# Mutating an antibody against a BolA/IbaG family protein

The target was a BolA/IbaG family iron-sulfur metabolism protein from Betaproteobacteria.

Target sequence: MTSNDIKQSIIEKLECEFVEILGEDGAHFEGTIVSSLFEGLNRVKQHQLVFNALGDKMKSDIHALSMKTYTPNEWDQLKT

Starting antibody Fv, numbered sequentially along each chain: VH: EVKLHQSGAELVNPGASVKISCKAPGYNLTNHFIEWVKQRPGHGLEWIGEILPIGDFTNYNEKFKDKATFTADTSSNTAYMQLSSLTSDDSAVYYCAKDDGPYWGQGTTVTVSS VL: DIELTQSPSSMYASLGERVTITCKASQDIDKYLNWFQQKPGKSPKTLIYHADNLADGVPSRFSGSGSGQDYSLIISSLEFEDMGIYYCLQYLDYPLTFGGGTKLELK

A model of the two together, with the target as the first chain:
Amino acid sequence: MTSNDIKQSIIEKLECEFVEILGEDGAHFEGTIVSSLFEGLNRVKQHQLVFNALGDKMKSDIHALSMKTYTPNEWDQLKT
Amino acid sequence: EVKLHQSGAELVNPGASVKISCKAPGYNLTNHFIEWVKQRPGHGLEWIGEILPIGDFTNYNEKFKDKATFTADTSSNTAYMQLSSLTSDDSAVYYCAKDDGPYWGQGTTVTVSS
Amino acid sequence: DIELTQSPSSMYASLGERVTITCKASQDIDKYLNWFQQKPGKSPKTLIYHADNLADGVPSRFSGSGSGQDYSLIISSLEFEDMGIYYCLQYLDYPLTFGGGTKLELK
Repeated sequence: MTSNDIKQSIIEKLECEFVEILGEDGAHFEGTIVSSLFEGLNRVKQHQLVFNALGDKMKSDIHALSMKTYTPNEWDQLKT
Repeated sequence: EVKLHQSGAELVNPGASVKISCKAPGYNLTNHFIEWVKQRPGHGLEWIGEILPIGDFTNYNEKFKDKATFTADTSSNTAYMQLSSLTSDDSAVYYCAKDDGPYWGQGTTVTVSS
Repeated sequence: DIELTQSPSSMYASLGERVTITCKASQDIDKYLNWFQQKPGKSPKTLIYHADNLADGVPSRFSGSGSGQDYSLIISSLEFEDMGIYYCLQYLDYPLTFGGGTKLELK
């Protein structure tokens, strides 16, 4: 399983403004996901939404995914 | 801007079941938590639980886990709550809300005859 | 369960008055708190989300503040249409819980 496989699974199911998945070792992945779908959700529910979008097969295969989730407004503030 | 549309009022006998629908015309419910909330006259608001249709995730308030069952039909873009074994304590207005409350349905009144 | 205590439970206020309603959580809820307004016979309407963000279409006289356990809803200048019951909701942890409500009536 590759970083691009994870990214494509997320983008296919969730409208996102930005998705970056890093994981050169193919075992430990770090993701940054920006989406307006996270508005009104706490951090746990934001992560739950992403994991549910990955599907059952990917959830069992990649439970070593560390995520940072942001709304577009939060993301814009970090970039400035 | 987009409101949730709930099914109409129900008048039912004790021991029966009802199924309340919640639709979101104009957008896809699949990626959103749908919250279910109970309000009795003179009482506040009580969270019943939620469903996230993507991945078929549900979470119930322990108080309601034997009373309520959540389902969703993504092909019709509709969430459902079934209430079983109805008693007079179940007479209330029931709301659906998208995510943790930005958008609310108009409410569905359930009246259990005494 | 996280308990939310709203104060006051009811109040009277005059048009143009600054109104403050408080919501105290039994533990730190990290700004995962929303404010709702409910008018008689209507569904709740979201005013403030994530403690201090004004919801779309809500007049700018409404604002929220707070962190940790202590949160406030503020109406800078009361209008006739602002009468109703105000609720807070915490969504940090399950089960989600609401405050008991604050009934706001015109003096």

All structures and binding effects here, however plausible, were computed rather than measured.

1. Heavy-chain H32Y+F57R changed a histidine that grazed target L37 and a phenylalanine resting against target Q48. Predicted binding trailed far behind that of the starting design, the first template. No reliable complex emerged, so neither mutation could be singled out.

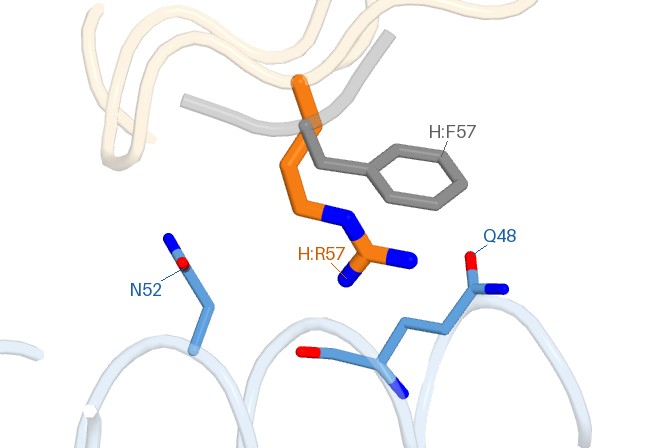
Heavy-chain F57R near target Q48 and N52, with the old side chain gray, the new one orange and target residues blue. In every panel, a dashed line is a polar contact in that particular model; a bond that most other predictions lack is treated as absent in the text.

2. Heavy-chain F57S+D100T came with light-chain Y91V. F57 had touched target Q48, D100 had formed a salt bridge with target K45, and Y91 had leaned on target L41. The variant was a stronger predicted hit and became the template. S57 hydrogen-bonded to target N52, T100 made no lasting contact, and V91 kept the backbone hydrogen bond to target N42. The new polar contact may have outweighed the lost interactions.

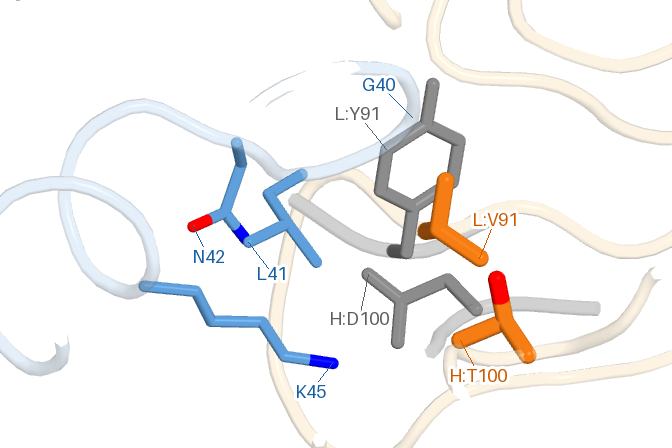
Light-chain Y91V and heavy-chain D100T near target G40, L41, N42 and K45.

3. Heavy-chain F33V+G55K was joined by light-chain Y94F. F33 had lain against target L41 and K45, while G55 and Y94 skimmed target N52 and K45, respectively. The set was a large predicted loss for binding, with no dependable pose. Valine may have been too short to cover the leucine and the lysine's hydrocarbon stem.

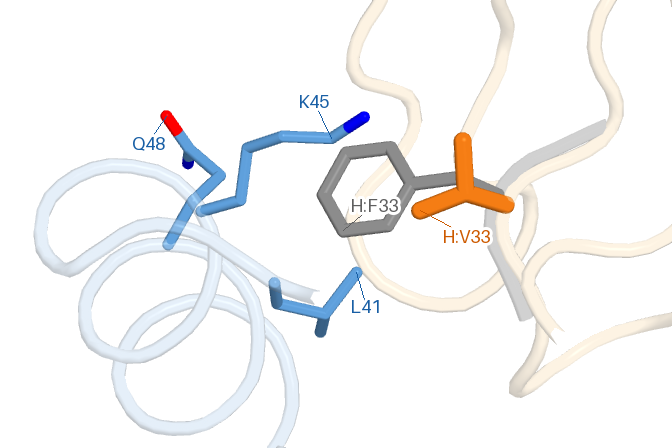
Heavy-chain F33V, laid onto the template's pose, near target L41, K45 and Q48.

4. Heavy-chain G55D accompanied light-chain V91A+L92I. G55 had brushed target N52, and both light-chain residues had hydrogen-bonded to target N42 through their backbones. The predicted outcome, relative to the template, was a large loss. The N42 bonds survived, D55 bonded to target Q48 and N52, and heavy-chain S57 also reached Q48. However, heavy-chain L52 lost its contact with N52, and heavy-chain I54 lost both its backbone bond to N52 and its contact with target K13. The added hydrogen bonds may have come at the cost of the loop's fit.

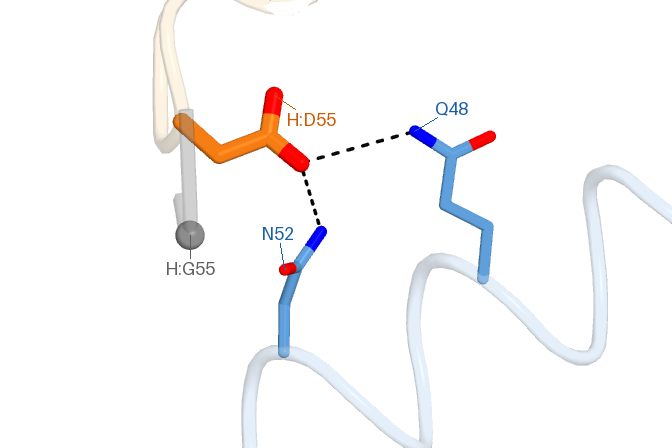
Heavy-chain G55D near target Q48 and N52.

5. Heavy-chain L52Y+G55P+D56E altered a leucine nestled against target Q48, L49 and N52, plus two residues at the fringe of N52. Modelled binding fell far short of the template's, and the pose was uncertain. Tyrosine could have crowded the target helix, or proline could have distorted the CDR-H2 loop.

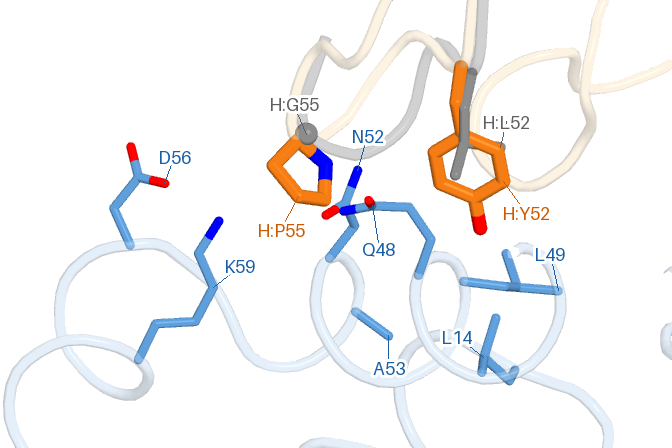
Heavy-chain L52Y+G55P, laid onto the template's pose, near target Q48, L49, N52 and A53.

6. Heavy-chain G55F+D56E+S57I replaced the same two fringe residues and the serine bonded to target N52. This was a far weaker predicted hit than the template, without a credible pose. Isoleucine could not supply serine's hydrogen bond, and the loop may also have needed glycine's backbone freedom.

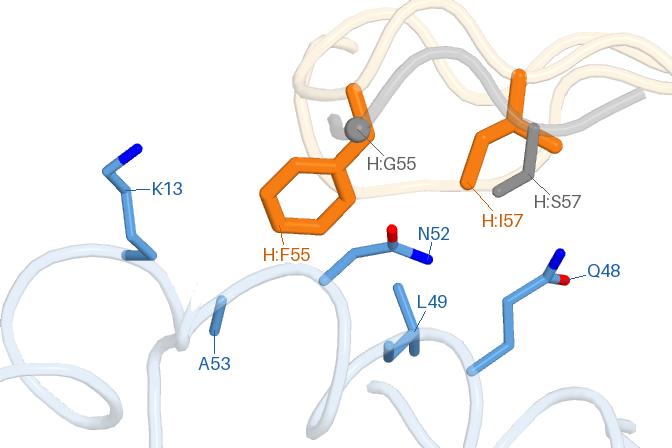
Heavy-chain G55F+S57I near target Q48, L49, N52 and A53.

7. Heavy-chain S57F came with light-chain Y32S+Y49F. S57 had bonded to target N52, Y32 had rested on target N42, and Y49 had grazed target E39 and G40. The combination was a large computed loss for binding and gave no trustworthy complex. Phenylalanine 57 had allowed a pose in the starting design, so shrinking Y32 may have contributed.

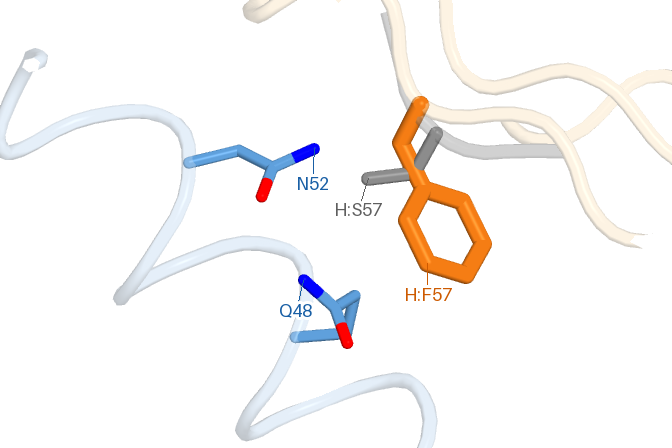
Heavy-chain S57F near target Q48 and N52.

8. Heavy-chain S57R and light-chain V91I changed residues that hydrogen-bonded to target N52 and N42, respectively. Against the template, the predicted outcome was a large loss, with the docking unresolved. Isoleucine added just one carbon, making the long, charged arginine the likelier cause, though it was not tested alone.

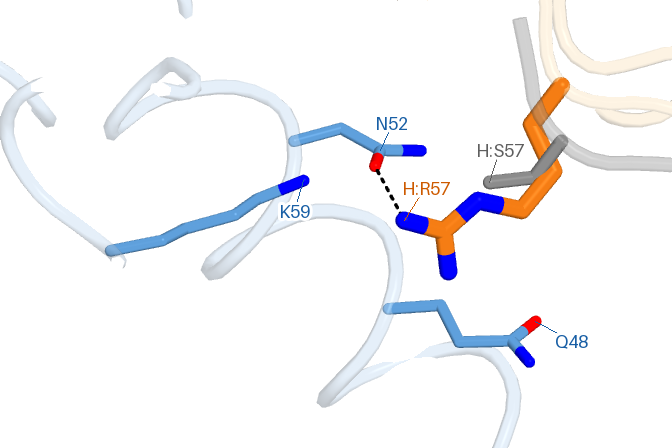
Heavy-chain S57R near target Q48, N52 and K59.

9. Heavy-chain F33W+L52W enlarged the residue covering target L41 and K45 and the one meeting target Q48, L49 and N52. Predicted binding lagged far behind the template's, and no convincing pose appeared. Two tryptophans may have been too bulky for this stretch of helix.

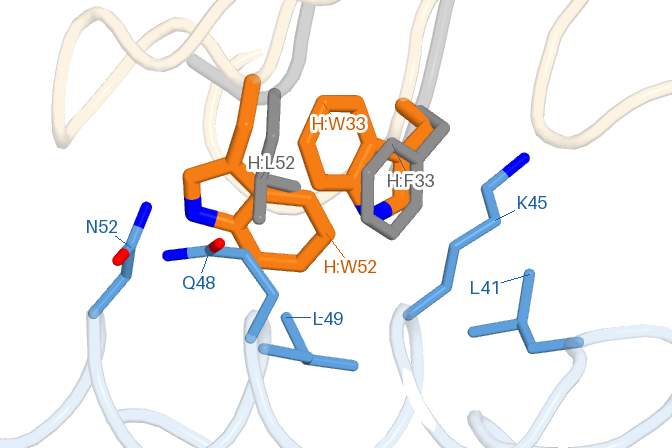
Heavy-chain F33W+L52W, laid onto the template's pose, near target L41, K45, Q48, L49 and N52.

10. Heavy-chain N31L+S57R was combined with light-chain V91Y. N31 had bonded to the backbone of target K13 and touched target L14, while S57 and V91 had bonded to target N52 and N42, respectively. The variant was a much weaker predicted hit, with no settled pose. Arginine 57 was again a suspect, since tyrosine 91 merely restored the original residue.

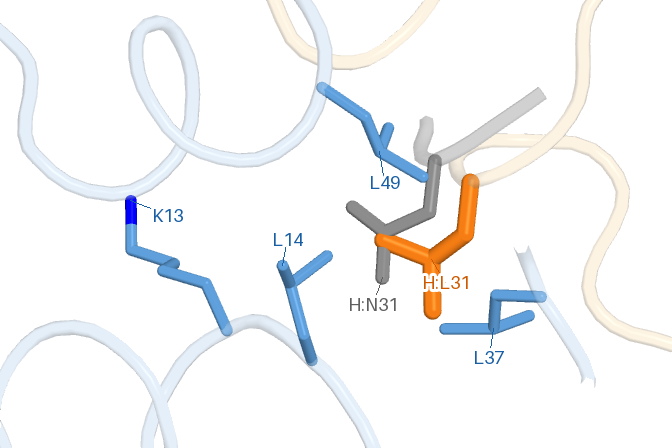
Heavy-chain N31L near target K13, L14, L37 and L49.

11. Heavy-chain F33L+D56G came with light-chain Y49F. F33 had covered target L41 and K45, whereas D56 only skimmed target N52, and Y49 target E39 and G40. The trio was a large predicted loss for binding and could not be placed reliably. Leucine stayed hydrophobic but may have lacked the ring's broad face.

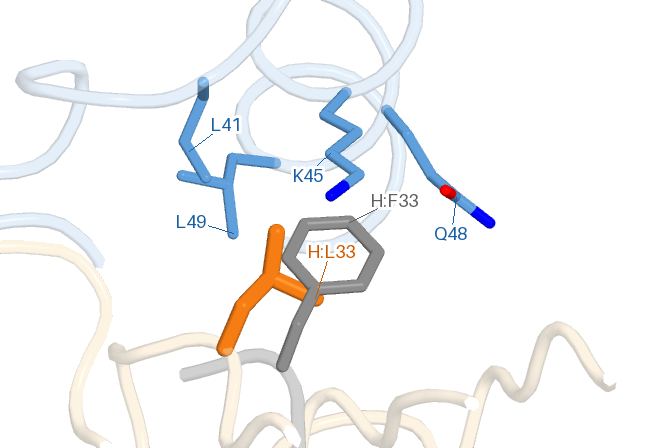
Heavy-chain F33L near target L41, K45, Q48 and L49.

12. Heavy-chain N31H+E35R+E50N replaced the asparagine beside target K13 and L14 and both glutamates that formed salt bridges with target K45. Compared with the template, the modelled outcome was a large loss, leaving no dependable complex. Removing both acids and adding a positive charge probably made the site hostile to lysine.

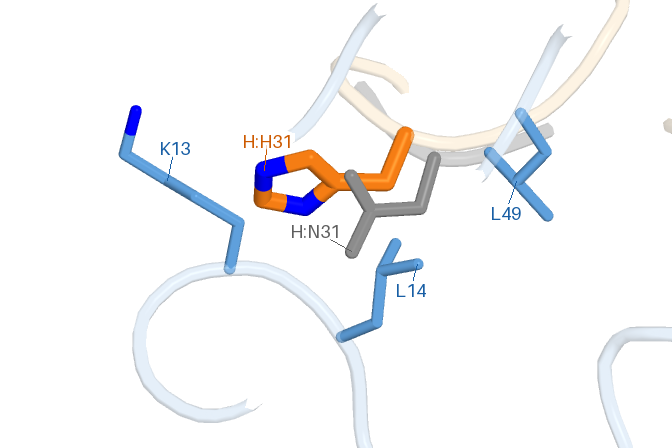
Heavy-chain N31H, laid onto the template's pose, near target K13, L14 and L49.

13. Heavy-chain N31L+I54L changed that same asparagine and an isoleucine that touched target K13, N52 and A53. Predicted binding surpassed that of the template, and both mutations were carried forward. L31 gave up the bond to K13 and settled against target L37. L54 also left K13 but kept the other contacts, including the backbone bond to N52. A hydrophobic contact with L37 may have been worth more than the lost hydrogen bond, although neither mutation was isolated.

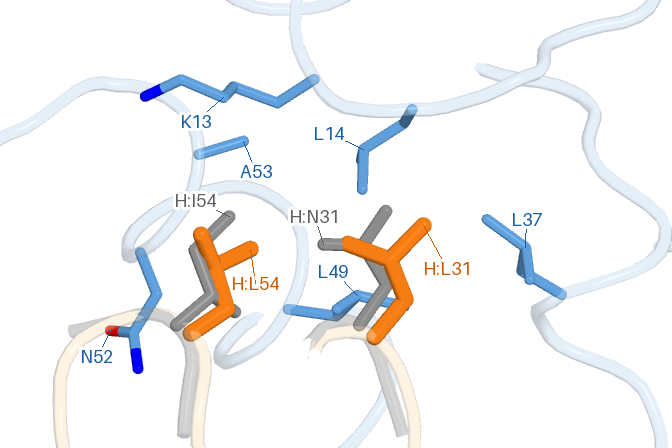
Heavy-chain I54L+N31L near target K13, L14, L37, N52 and A53.

14. Heavy-chain E50L+L52W replaced one salt-bridge partner of target K45 and the leucine against target L49 and N52. This was a far weaker predicted hit than the new template, and its pose was unreliable. Lost charge pairing, excess bulk or both could have been responsible.

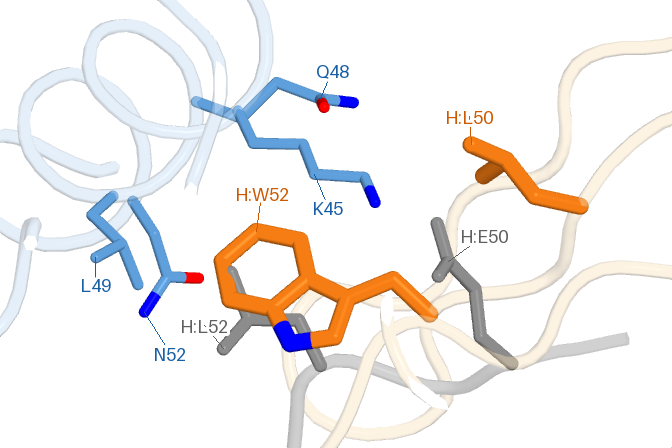
Heavy-chain L52W+E50L near target K45, Q48, L49 and N52.

15. Heavy-chain L54A+S57R+T100D altered the leucine against target N52 and A53, the serine bonded to N52, and a threonine that by now touched target G40. The set was a large predicted loss for binding, with no credible pose. Restoring the original aspartate evidently could not offset the other changes, which probably weakened the hold around N52.

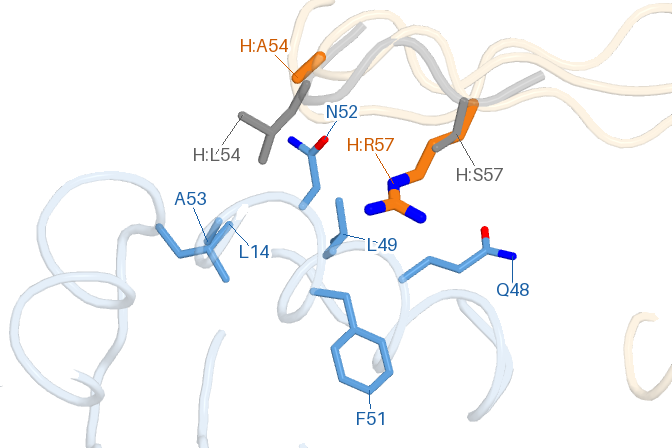
Heavy-chain L54A+S57R near target Q48, L49, N52 and A53.

16. Heavy-chain D99F came with light-chain K31N+V91Y. D99 had touched target L41, K31 had no lasting contact, and V91 had bonded to target N42 through its backbone. Relative to the template, the predicted outcome was a gain, and all three mutations were kept. Y91 retained that bond and spread across target G40 and L41, while light-chain Y49 eased away from G40. Neither F99 nor the new N31 held a steady contact. The ring's coverage of the target loop was a plausible explanation, though indirect effects remained possible.

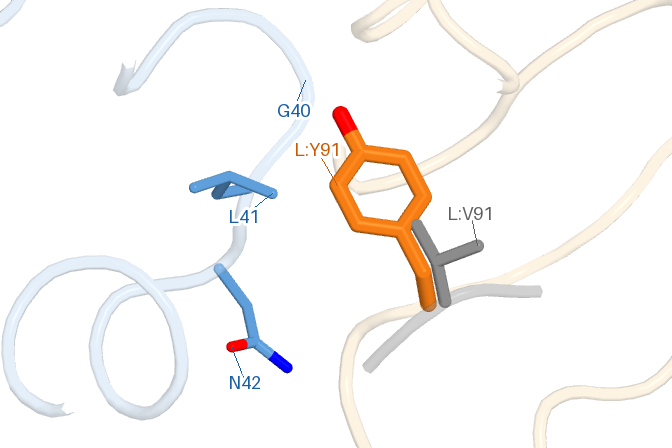
Light-chain V91Y near target G40, L41 and N42.

17. Heavy-chain F33D accompanied light-chain Y49E+L92Y. F33 had covered target L41 and K45, Y49 had brushed target E39 and G40, and L92 had made a backbone bond to target N42. Computed binding trailed the template's by a wide margin, without a reliable pose. Aspartate offered K45 a charge but probably could not replace the ring against L41, and E49 may have been repelled by E39.

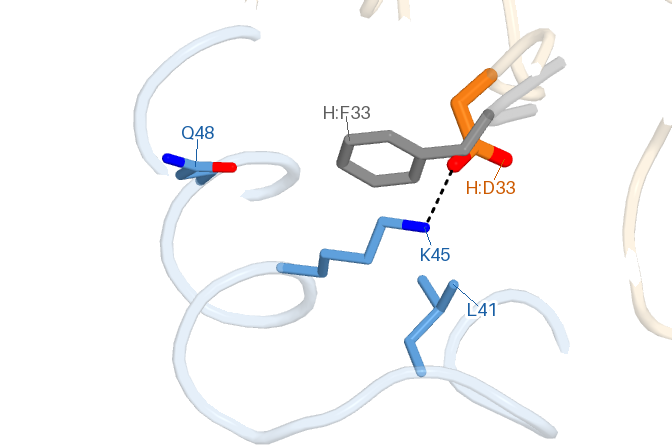
Heavy-chain F33D near target L41, K45 and Q48.

The best design came from trial 16 and was predicted to bind far better than the start. It carried heavy-chain N31L+I54L+F57S+D99F+D100T and light-chain K31N, with light-chain Y91 restored.

Final sequence: VH: EVKLHQSGAELVNPGASVKISCKAPGYNLTLHFIEWVKQRPGHGLEWIGEILPLGDSTNYNEKFKDKATFTADTSSNTAYMQLSSLTSDDSAVYYCAKFTGPYWGQGTTVTVSS VL: DIELTQSPSSMYASLGERVTITCKASQDIDNYLNWFQQKPGKSPKTLIYHADNLADGVPSRFSGSGSGQDYSLIISSLEFEDMGIYYCLQYLDYPLTFGGGTKLELK

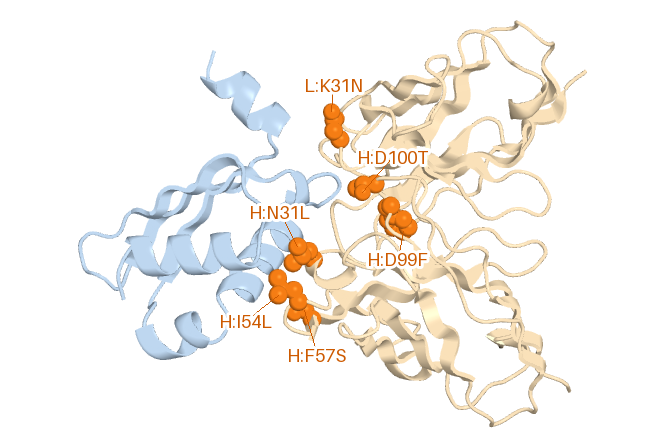
The final complex, with the target pale blue, the binder pale orange and side chains that differ from the start shown as orange spheres.

For this target, the predictions favored acidic heavy-chain E35 and E50 around target K45, with heavy-chain F33 covering L41 and K45. Along the target's L49, N52 and A53, they favored medium-sized hydrophobic residues at heavy-chain 52 and 54, glycine at 55 and a small hydrogen-bonding serine at 57. Heavy-chain L31 suited target L37. At the target's G40–N42 loop, the preferred design used light-chain Y32 and Y91, backbone hydrogen bonds from light-chain 91 and 92, and heavy-chain T100, while light-chain Y94 flanked target K45.

In the heavy chain, the predictions argued against replacing F33 or G55, removing the glutamates, placing large aromatics at 52 or putting arginine at 57. Every trial combined mutations, so these preferences remained inferences from recurring patterns.